An arginine on one strand of the target sits in the middle of this site, with an aspartate on one side and a cluster of aromatic residues on the other. The target is a peptidase C58 YopT-type domain-containing protein from Hahella, possibly just one domain of it, and the binder is an antibody Fv. All structures here are computed rather than measured, as is every verdict on whether binding rises, falls or holds.

Target sequence: MIIRRIAEFDQTVAMSGLAGRSQAASEGACHNFTINWLSLMFQDNGDITRARQRMAKLGVRSGAGNPVLQKAFGDRWDEGGNAYKQADKLMIQIRGLKEVALLKDYSHFSQRWLESTLMSPQYAGYIYSFWFPMKVVGADGAHTIGFFRSISGRQGQVVPNDATIVVFDPNYGEFHVPEAEFHKWFRKFRTYYGGTVASHMVKCVAPS

Starting Fv: VH: QVQLQESGAEVMKPGASVKISCKATGYTFTSYIMEWVKQRPGHGLEWIGEIDPFLDNAYYNEKFKGKATFTADTSSNTAYMQLSSLTSEDSAVYYCARRLDQERYWGQGTTLTVSS VL: DIELTQSPATLSVTPGDSVSLSCRASQSIGTDLHWYQQKSHESPRLLIKYANELMSGIPSRFSGSGSGTDFTLSINSVETEDFGMYFCQQSKQFPWTFGGGTKLEIK

This is the structural model for those sequences.
């Protein structure tokens, strides 16, 4: 099995046609899309053959579709401290999920740690947020993507020897990544976000 | 706003090779997969394969392995298909298409004529 | 490979007639069947996705039905702009495949 993008998504297109968007609202959109994607993955029992239908649902029903939550998240993010955690919990709960672990809270980035975590997963659904330096004007960017590990017969449970990591990036879509190839995928992925990740947050979710 | 501009029509001799280009504008090139499709009169449409500019990976219909080769140049937002060892069966219109869900934005088509 | 067989190959009708075009898959594809229209010297245009989902901007006289192996595109009261080629396409299994087409022409 090789790395493959199985369905495309572009959050900018999905949000086009709405009233003007702030930077904070745009950052909340990647969280919102990622949480919605995880909810759909759980509803589909991890069925990878439904990726195109998931992208269609994200584009119509959830991507443009909660400006109140996007604003609330953006306001909490701009406050700093722990305010964003409450907005994040609200976004998760509205989609029928719950936070079951916080493995990293915007701490020093380690790709080796992330790989090890995904190779021996305790949960199926992962919210991955990270900071990266932008090459223009020295500004920092923030982004959120999702990981999903196959589950067998139980929500939130991971079957040992599932060799595939499903990845969703709101800017690019859904990828199938064999475990053995994740380091290659992630190196390529980083080139689209400045080549360096400064810090990251890893949160696990399951159905409520 | 999305536009795919293919290279112009080609007349080629059997045994030659040809490279068809597809220049993309109006969207982020690496965000979407680019497909290539063959159309011969009376034979309908055949999916040749696809290239993912994000991954720099190409995937081919088995019928076209060894015949078609895809590349993508992210600096010029241009996808390429090379067809090798041309025969009269390669005479067709060739489309590039950007896919989102099941909706495709198509190039205008490149007509290839292979004749002696 | 999943083979799609379209019938009839040609359908000659008068504007105002209602017609049905058939697409049959060699194995079950669920609802992963899509319909395209192609007019002379133009690129294909998606009419219906996932068997029955009418695309935005397509007239409501077009509809799709079916699941599994048998699918139908219906045009209620054909208009002169509807003449051309119609293709079905499956997205259940790689490689993606198209039907051979039905030509809708004026009688």
């Amino acid at each position: 099995m090789i790395i493959r993008r199985i369905a495309e998504f572009d959050q900018t297109v999905a949000m086009s046609g709405l009233a003007g968007r702030s930077q904070a609202a745009s950052e909340g959109a990647c969280h919102n899309f990622t949480i919605n994607w995880l909810s759909l993955m759980f509803q589909d029992n991890g069925d990878i053959t439904r990726a195109r239908q998931r992208m269609a649902k994200l584009g119509v029903r959830s991507g443009a579709g909660n400006p109140v939550l996007q604003k609330a998240f953006g306001d909490r993010w701009d406050e700093g401290g722990n305010a964003y955690k409450q907005a994040d919990k609200l976004m998760i709960q509205i989609r029928g999920l719950k936070e079951v672990a916080l493995l990293k809270d915007y701490s020093h980035f380690s790709q080796r740690w992330l790989e090890s975590t995904l190779m021996s997963p305790q949960y199926a659904g992962y919210i991955y947020s990270f900071w990266f330096p932008m090459k223009v004007v020295g500004a920092d960017g923030a982004h959120t993507i999702g990981f999903f590990r196959s589950i067998s017969g139980r929500q939130g449970q991971v079957v040992p020897n599932d060799a595939t990591i499903v990845v969703f990036d709101p800017n690019y879509g859904e990828f199938h990544v064999p475990e053995a190839e994740f380091h290659k995928w992630f190196r390529k992925f980083r080139t689209y976000y400045g080549g360096t990740v400064a810090s990251h947050m890893v949160k696990c979710v399951a159905p409520s | 706003q999305v536009q795919l501009q293919e290279s112009g029509a080609e007349v080629m001799k059997p045994g030659a090779s040809v490279k068809i280009s597809c220049k993309a504008t109006g969207y982020t090139f690496t965000s979407y997969i680019m497909e290539w499709v063959k159309q011969r009169p009376g034979h309908g449409l055949e999916w040749i394969g696809e290239i993912d500019p994000f991954l720099d990976n190409a995937y081919y219909n088995e019928k076209f392995k060894g015949k078609a080769t895809f590349t993508a140049d992210t600096s010029s937002n241009t996808a390429y298909m090379q067809l090798s060892s041309l025969t009269s069966e390669d005479s067709a219109v060739y489309y590039c298409a950007r896919r989102l869900d099941q909706e495709r934005y198509w190039g205008q088509g490149t007509t290839l004529t292979v004749s002696s | 490979d999943i083979e799609l067989t379209q019938s009839p190959a040609t359908l000659s009708v008068t504007p105002g007639d209602s017609v049905s075009l058939s697409c049959r898959a060699s194995q079950s594809i669920g609802t992963d069947l899509h319909w395209y229209q192609q007019k002379s010297h133009e690129s294909p245009r998606l009419l219906i996705k996932y068997a029955n989902e009418l695309m935005s901007g397509i007239p409501s006289r077009f509809s799709g039905s079916g699941s599994g192996t048998d699918f139908t595109l219906s045009i209620n009261s054909v208009e002169t702009e509807d003449f051309g080629m119609y293709f079905c396409q499956q997205s259940k299994q790689f490689p993606w495949t198209f039907g051979g087409g039905t030509k809708l022409e004026i009688k």

Binder residues carry H: or L: for the heavy or light chain, numbered sequentially along each; target residues have no prefix. Each trial is compared with the parent sequence, the best design so far.

## Trial 1: H:L55F

H:L55 in CDR-H2 rests against I3, R4 and F175. What does the aromatic substitution H:L55F do?

Predicted binding is far weaker, and the variant cannot be placed reliably. The space probably suits leucine better than a broad, rigid ring.

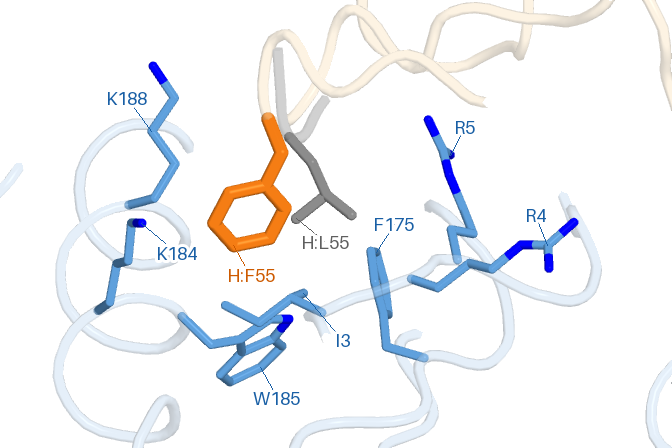
H:L55F near I3, R4 and F175, with the old side chain gray, the new one orange and target residues blue. The close-ups each come from a single predicted structure, whose polar contacts are dashed; the text follows the consensus of the predictions, so the two can differ.

## Trial 2: H:F54E

H:F54 in CDR-H2 lies among Y172, F175, F189 and Y192, and its backbone hydrogen-bonds to Y192. How does H:F54E fare?

It ranks far lower, with no dependable pose. Burying a charge among aromatic rings is probably costly.

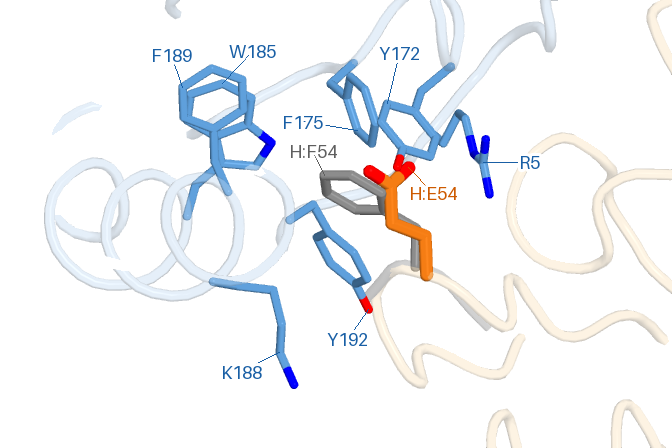
H:F54E overlaid on the parent's pose, with Y172, F175, F189 and Y192.

## Trial 3: H:F54L

What if H:F54L offers those same rings a nonpolar side chain?

Predicted binding is weaker, and the pose is again uncertain. Hydrophobicity alone seems insufficient; short, branched leucine may fit the cluster poorly.

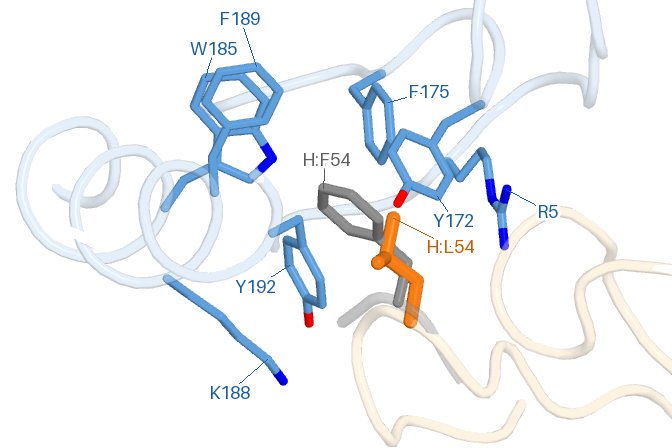
H:F54L with Y172, F175, F189 and Y192.

## Trial 4: H:Y32I

H:Y32 in CDR-H1 leans on D10 and hydrogen-bonds to it. What follows from H:Y32I?

The variant ranks lower and has no trustworthy placement. Isoleucine lacks a side-chain donor for the aspartate, a plausible cause.

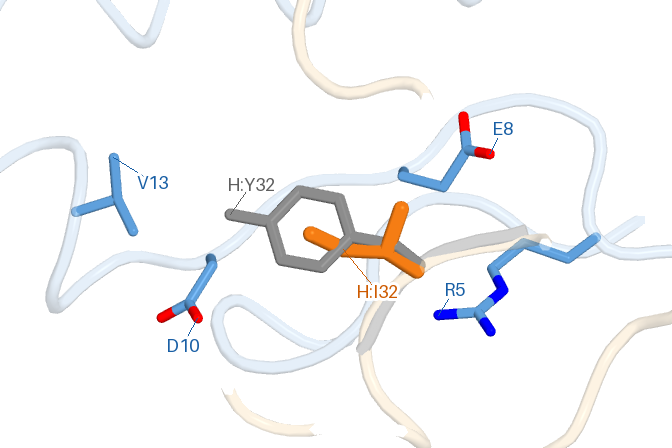
H:Y32I with R5, E8, D10 and V13.

## Trial 5: H:I33Y

H:I33 in CDR-H1 touches R5 and E8, with a backbone hydrogen bond to E8. How does H:I33Y compare?

Predicted binding is much weaker, and no convincing pose emerges. Tyrosine is probably too bulky so close to the target's strand.

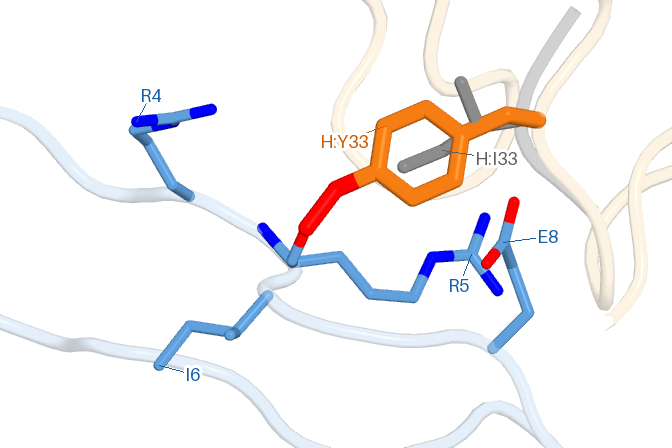
H:I33Y with R4, R5 and E8.

## Trial 6: H:S31K

H:S31 in CDR-H1 touches Y172 and hydrogen-bonds to the backbone of N171, while its own backbone bonds to R5. What does H:S31K bring?

It ranks far higher and is carried forward. Lysine gives up the N171 bond, keeps the R5 and Y172 contacts, and forms a salt bridge with D10, the likeliest source of the gain. In CDR-H3, H:R99 also settles against E8 and H:L100 against F9.

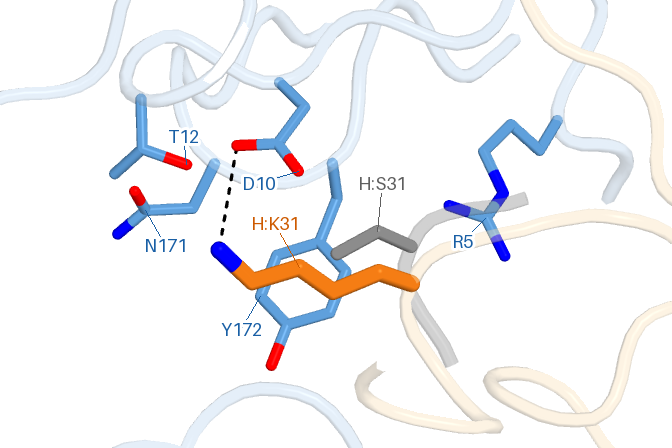
H:S31K with R5, D10, N171 and Y172.

## Trial 7: H:D52W and L:Y50D

H:D52 in CDR-H2 lies against R5 and forms a salt bridge with it; L:Y50 in CDR-L2 touches A56. What happens with H:D52W and L:Y50D together?

The pair ranks far lower, leaving the pose unresolved. Replacing R5's charge partner with a large ring is the natural suspect, but neither substitution is tested alone.

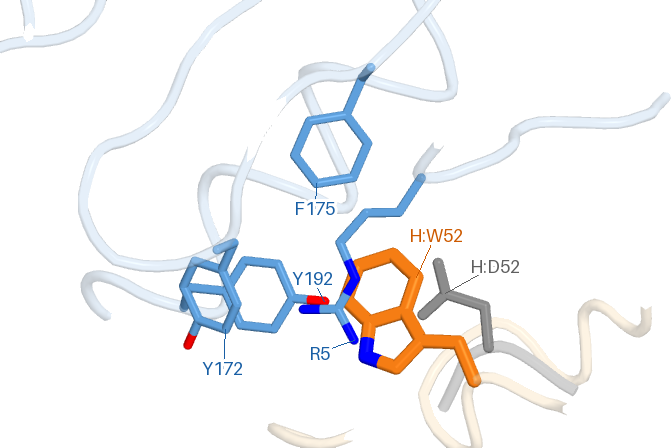
H:D52W with R5, Y172, F175 and Y192.

## Trial 8: H:Y59F

H:Y59 in CDR-H2 covers I2 and R4 and hydrogen-bonds to the backbone of I3. What is the effect of removing its hydroxyl with H:Y59F?

Predicted binding is stronger, and this becomes the parent sequence. The ring still covers I2 and R4, but the I3 bond goes, as do H:R99's packing against E8 and a hydrogen bond from L:D32 to Q53. These losses do not explain the gain; perhaps a less polar ring suits I2.

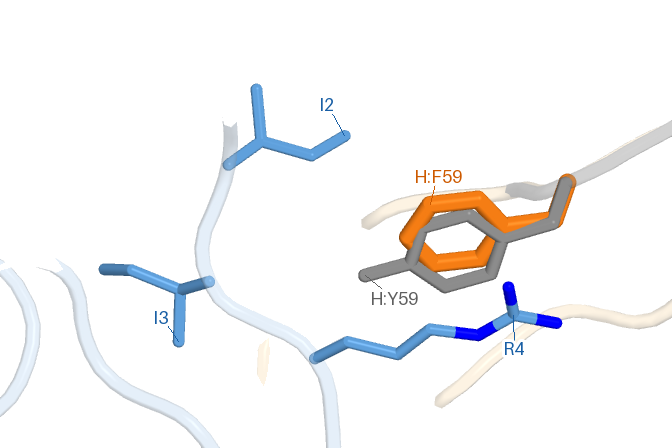
H:Y59F with I2, I3 and R4.

## Trial 9: L:Y50E

L:Y50 now only grazes R52. What does an opposite charge, from L:Y50E, do there?

The ranking is about level, so the parent sequence stays. Glutamate finds no lasting partner, suggesting a peripheral position. Elsewhere, H:I33 regains its backbone bond to E8.

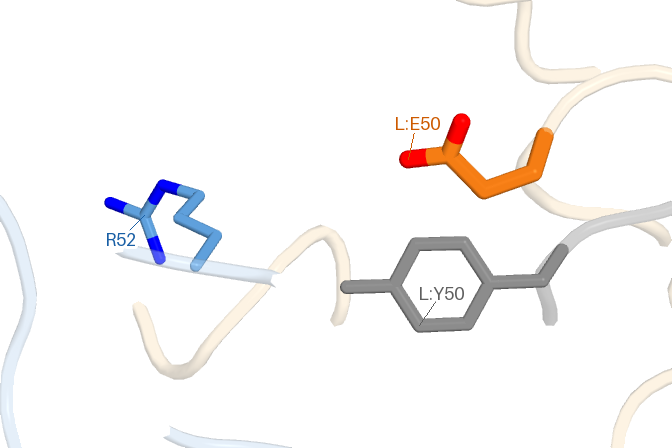
L:Y50E with R52.

## Trial 10: H:F54M

H:F54 still occupies the aromatic cluster. How does H:F54M do?

Predicted binding is essentially unchanged, and phenylalanine stays. Methionine loses F189 but keeps Y172, F175 and Y192, including the backbone bond. Contacts with E8, Q53 and A56 return elsewhere. Its longer, flexible chain may follow the rings in a way leucine cannot.

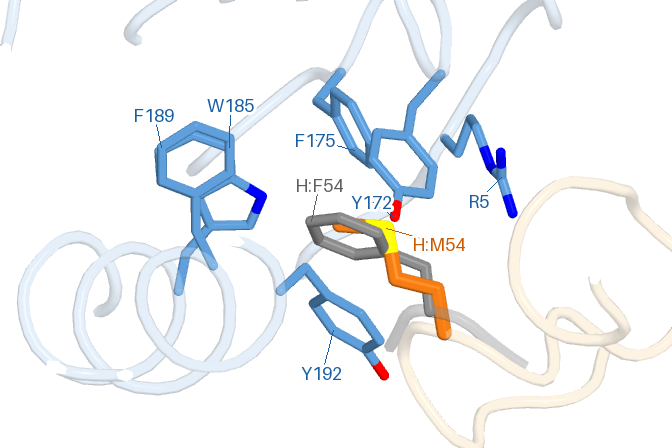
H:F54M with Y172, F175, F189 and Y192.

## Trial 11: H:E50D and L:F94H

H:E50 in CDR-H2 forms a salt bridge with R4, and L:F94 in CDR-L3 rests against the same arginine. What comes of combining H:E50D and L:F94H?

The pair ranks about the same and is not kept. Both new residues merely brush R4, and H:Y32 loses its packing against D10, while H:I33 recovers its bond to E8. These R4 contacts may be dispensable, or gains and losses may offset.

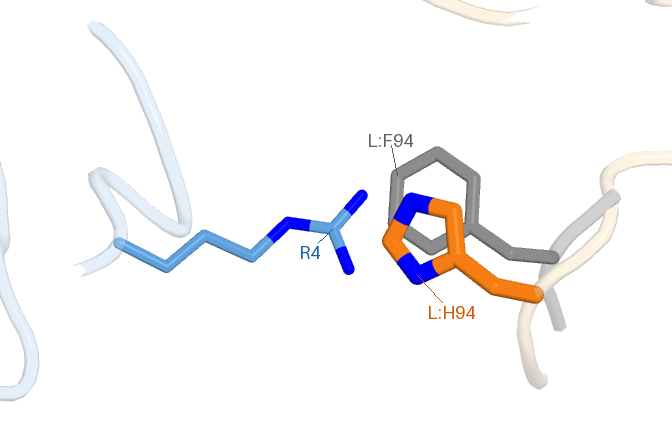
L:F94H with R4.

## Trial 12: H:L55Y

H:L55 still meets I3, R4 and F175. What about H:L55Y, a ring with a hydroxyl?

Predicted binding is weaker. Tyrosine keeps I3 but leaves R4 and F175 for W185 and K188, hydrogen-bonding to W185's side chain and backbone. As with phenylalanine, a ring seems to fit leucine's space badly, and the new bonds apparently do not compensate.

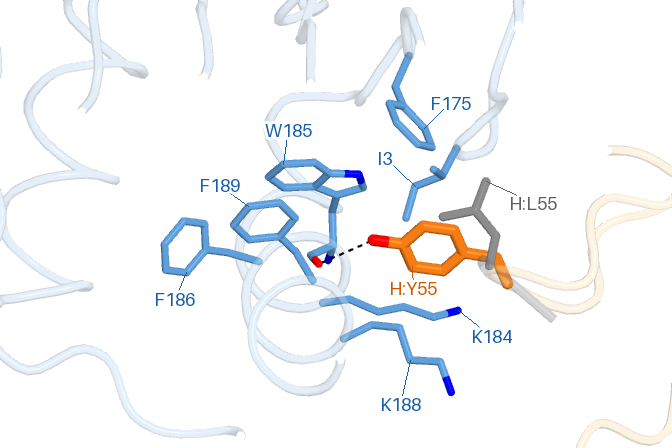
H:L55Y with I3, F175, W185 and K188.

## Trial 13: H:F54Y and H:L100Y

H:F54 sits in the aromatic cluster, and H:L100 in CDR-H3 touches E8. How do H:F54Y and H:L100Y perform together?

The variant ranks higher, and both substitutions are carried forward. H:Y54 keeps phenylalanine's contacts except F189. H:Y100 spreads across E8, F9 and V13 and hydrogen-bonds to the backbone of D10, while H:I33's bond to E8 returns. The wider reach of H:Y100 is a plausible reason, but the credit cannot be divided.

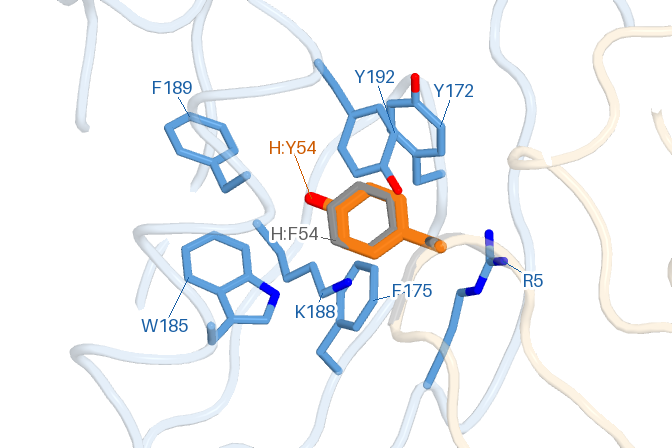
H:F54Y with Y172, F175, F189 and Y192.

## Trial 14: H:I33L

H:I33 touches R5 and E8 and bonds to E8 through its backbone. What does its isomer do in H:I33L?

Predicted binding holds steady, and isoleucine stays. Leucine makes the same contacts. Given the tyrosine result, size seems to matter here more than branching.

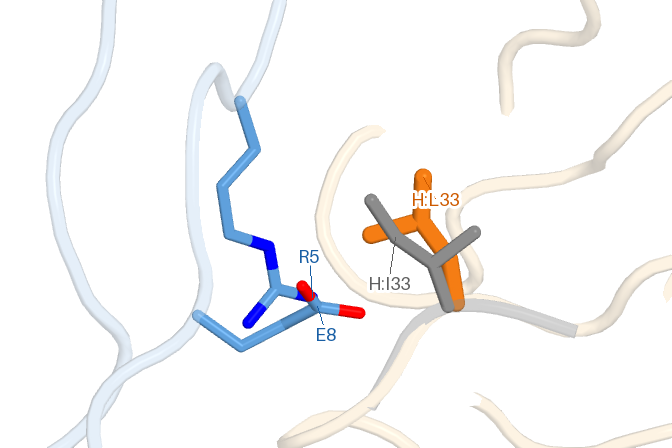
H:I33L with R5 and E8.

## Trial 15: L:D32W

L:D32 in CDR-L1 hydrogen-bonds to Q53 in the current parent sequence. What does the much larger side chain of L:D32W do?

It ranks about level and is not adopted. Tryptophan lies against R52 and Q53, perhaps an even trade of packing for the hydrogen bond.

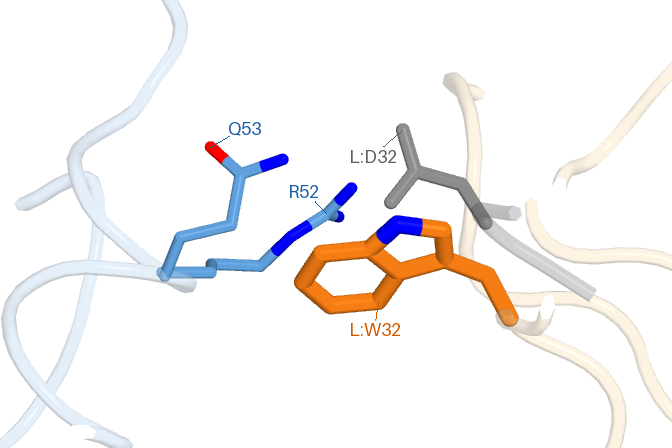
L:D32W with R52 and Q53.

## Trial 16: L:K92R

L:K92 in CDR-L3 makes only glancing contact with R52. Does L:K92R alter anything?

Predicted binding is about the same, and lysine stays. Arginine makes no persistent target contact, so this position probably contributes little.

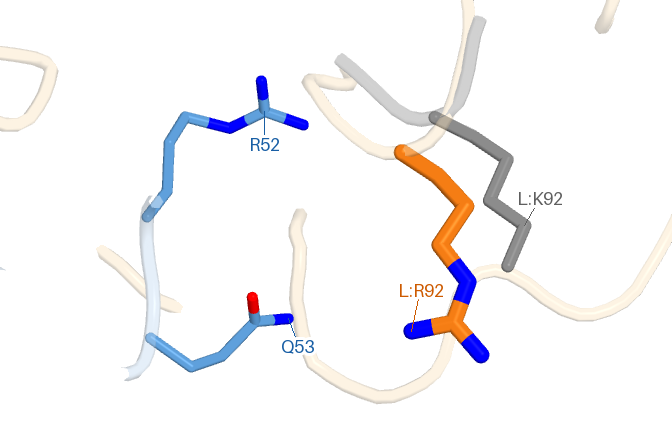
L:K92R with R52 and Q53.

## What this target wants

The best design comes from trial 13 and ranks far higher than the start, with a confidently predicted interface. It carries H:S31K, H:F54Y, H:Y59F and H:L100Y, and its light chain is unchanged.

Final Fv: VH: QVQLQESGAEVMKPGASVKISCKATGYTFTKYIMEWVKQRPGHGLEWIGEIDPYLDNAFYNEKFKGKATFTADTSSNTAYMQLSSLTSEDSAVYYCARRYDQERYWGQGTTLTVSS VL: DIELTQSPATLSVTPGDSVSLSCRASQSIGTDLHWYQQKSHESPRLLIKYANELMSGIPSRFSGSGSGTDFTLSINSVETEDFGMYFCQQSKQFPWTFGGGTKLEIK

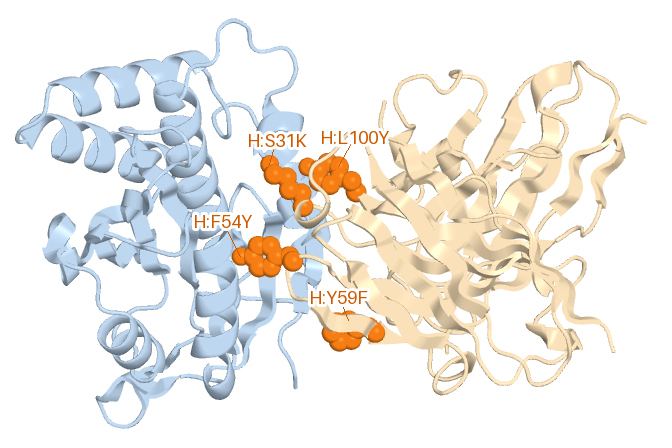
The final complex, with the target pale blue, the binder pale orange and side chains that differ from the start as orange spheres.

The predictions favor an interface carried by the heavy chain. Around D10, they favor lysine at H:31, the largest gain, and tyrosine at H:32. Beside R5, they favor a medium aliphatic residue at H:33, and probably aspartate at H:52. The aromatic cluster takes phenylalanine or methionine at H:54, or tyrosine, tested only together with the H:Y100 that reaches F9 and V13. Leucine is preferred at H:55, and phenylalanine over tyrosine at H:59.

The light-chain positions tested near R52 and Q53 tolerate single substitutions but offer no predicted gain. The predictions argue against glutamate or leucine at H:54, isoleucine at H:32, and bulky rings at H:33 or H:55.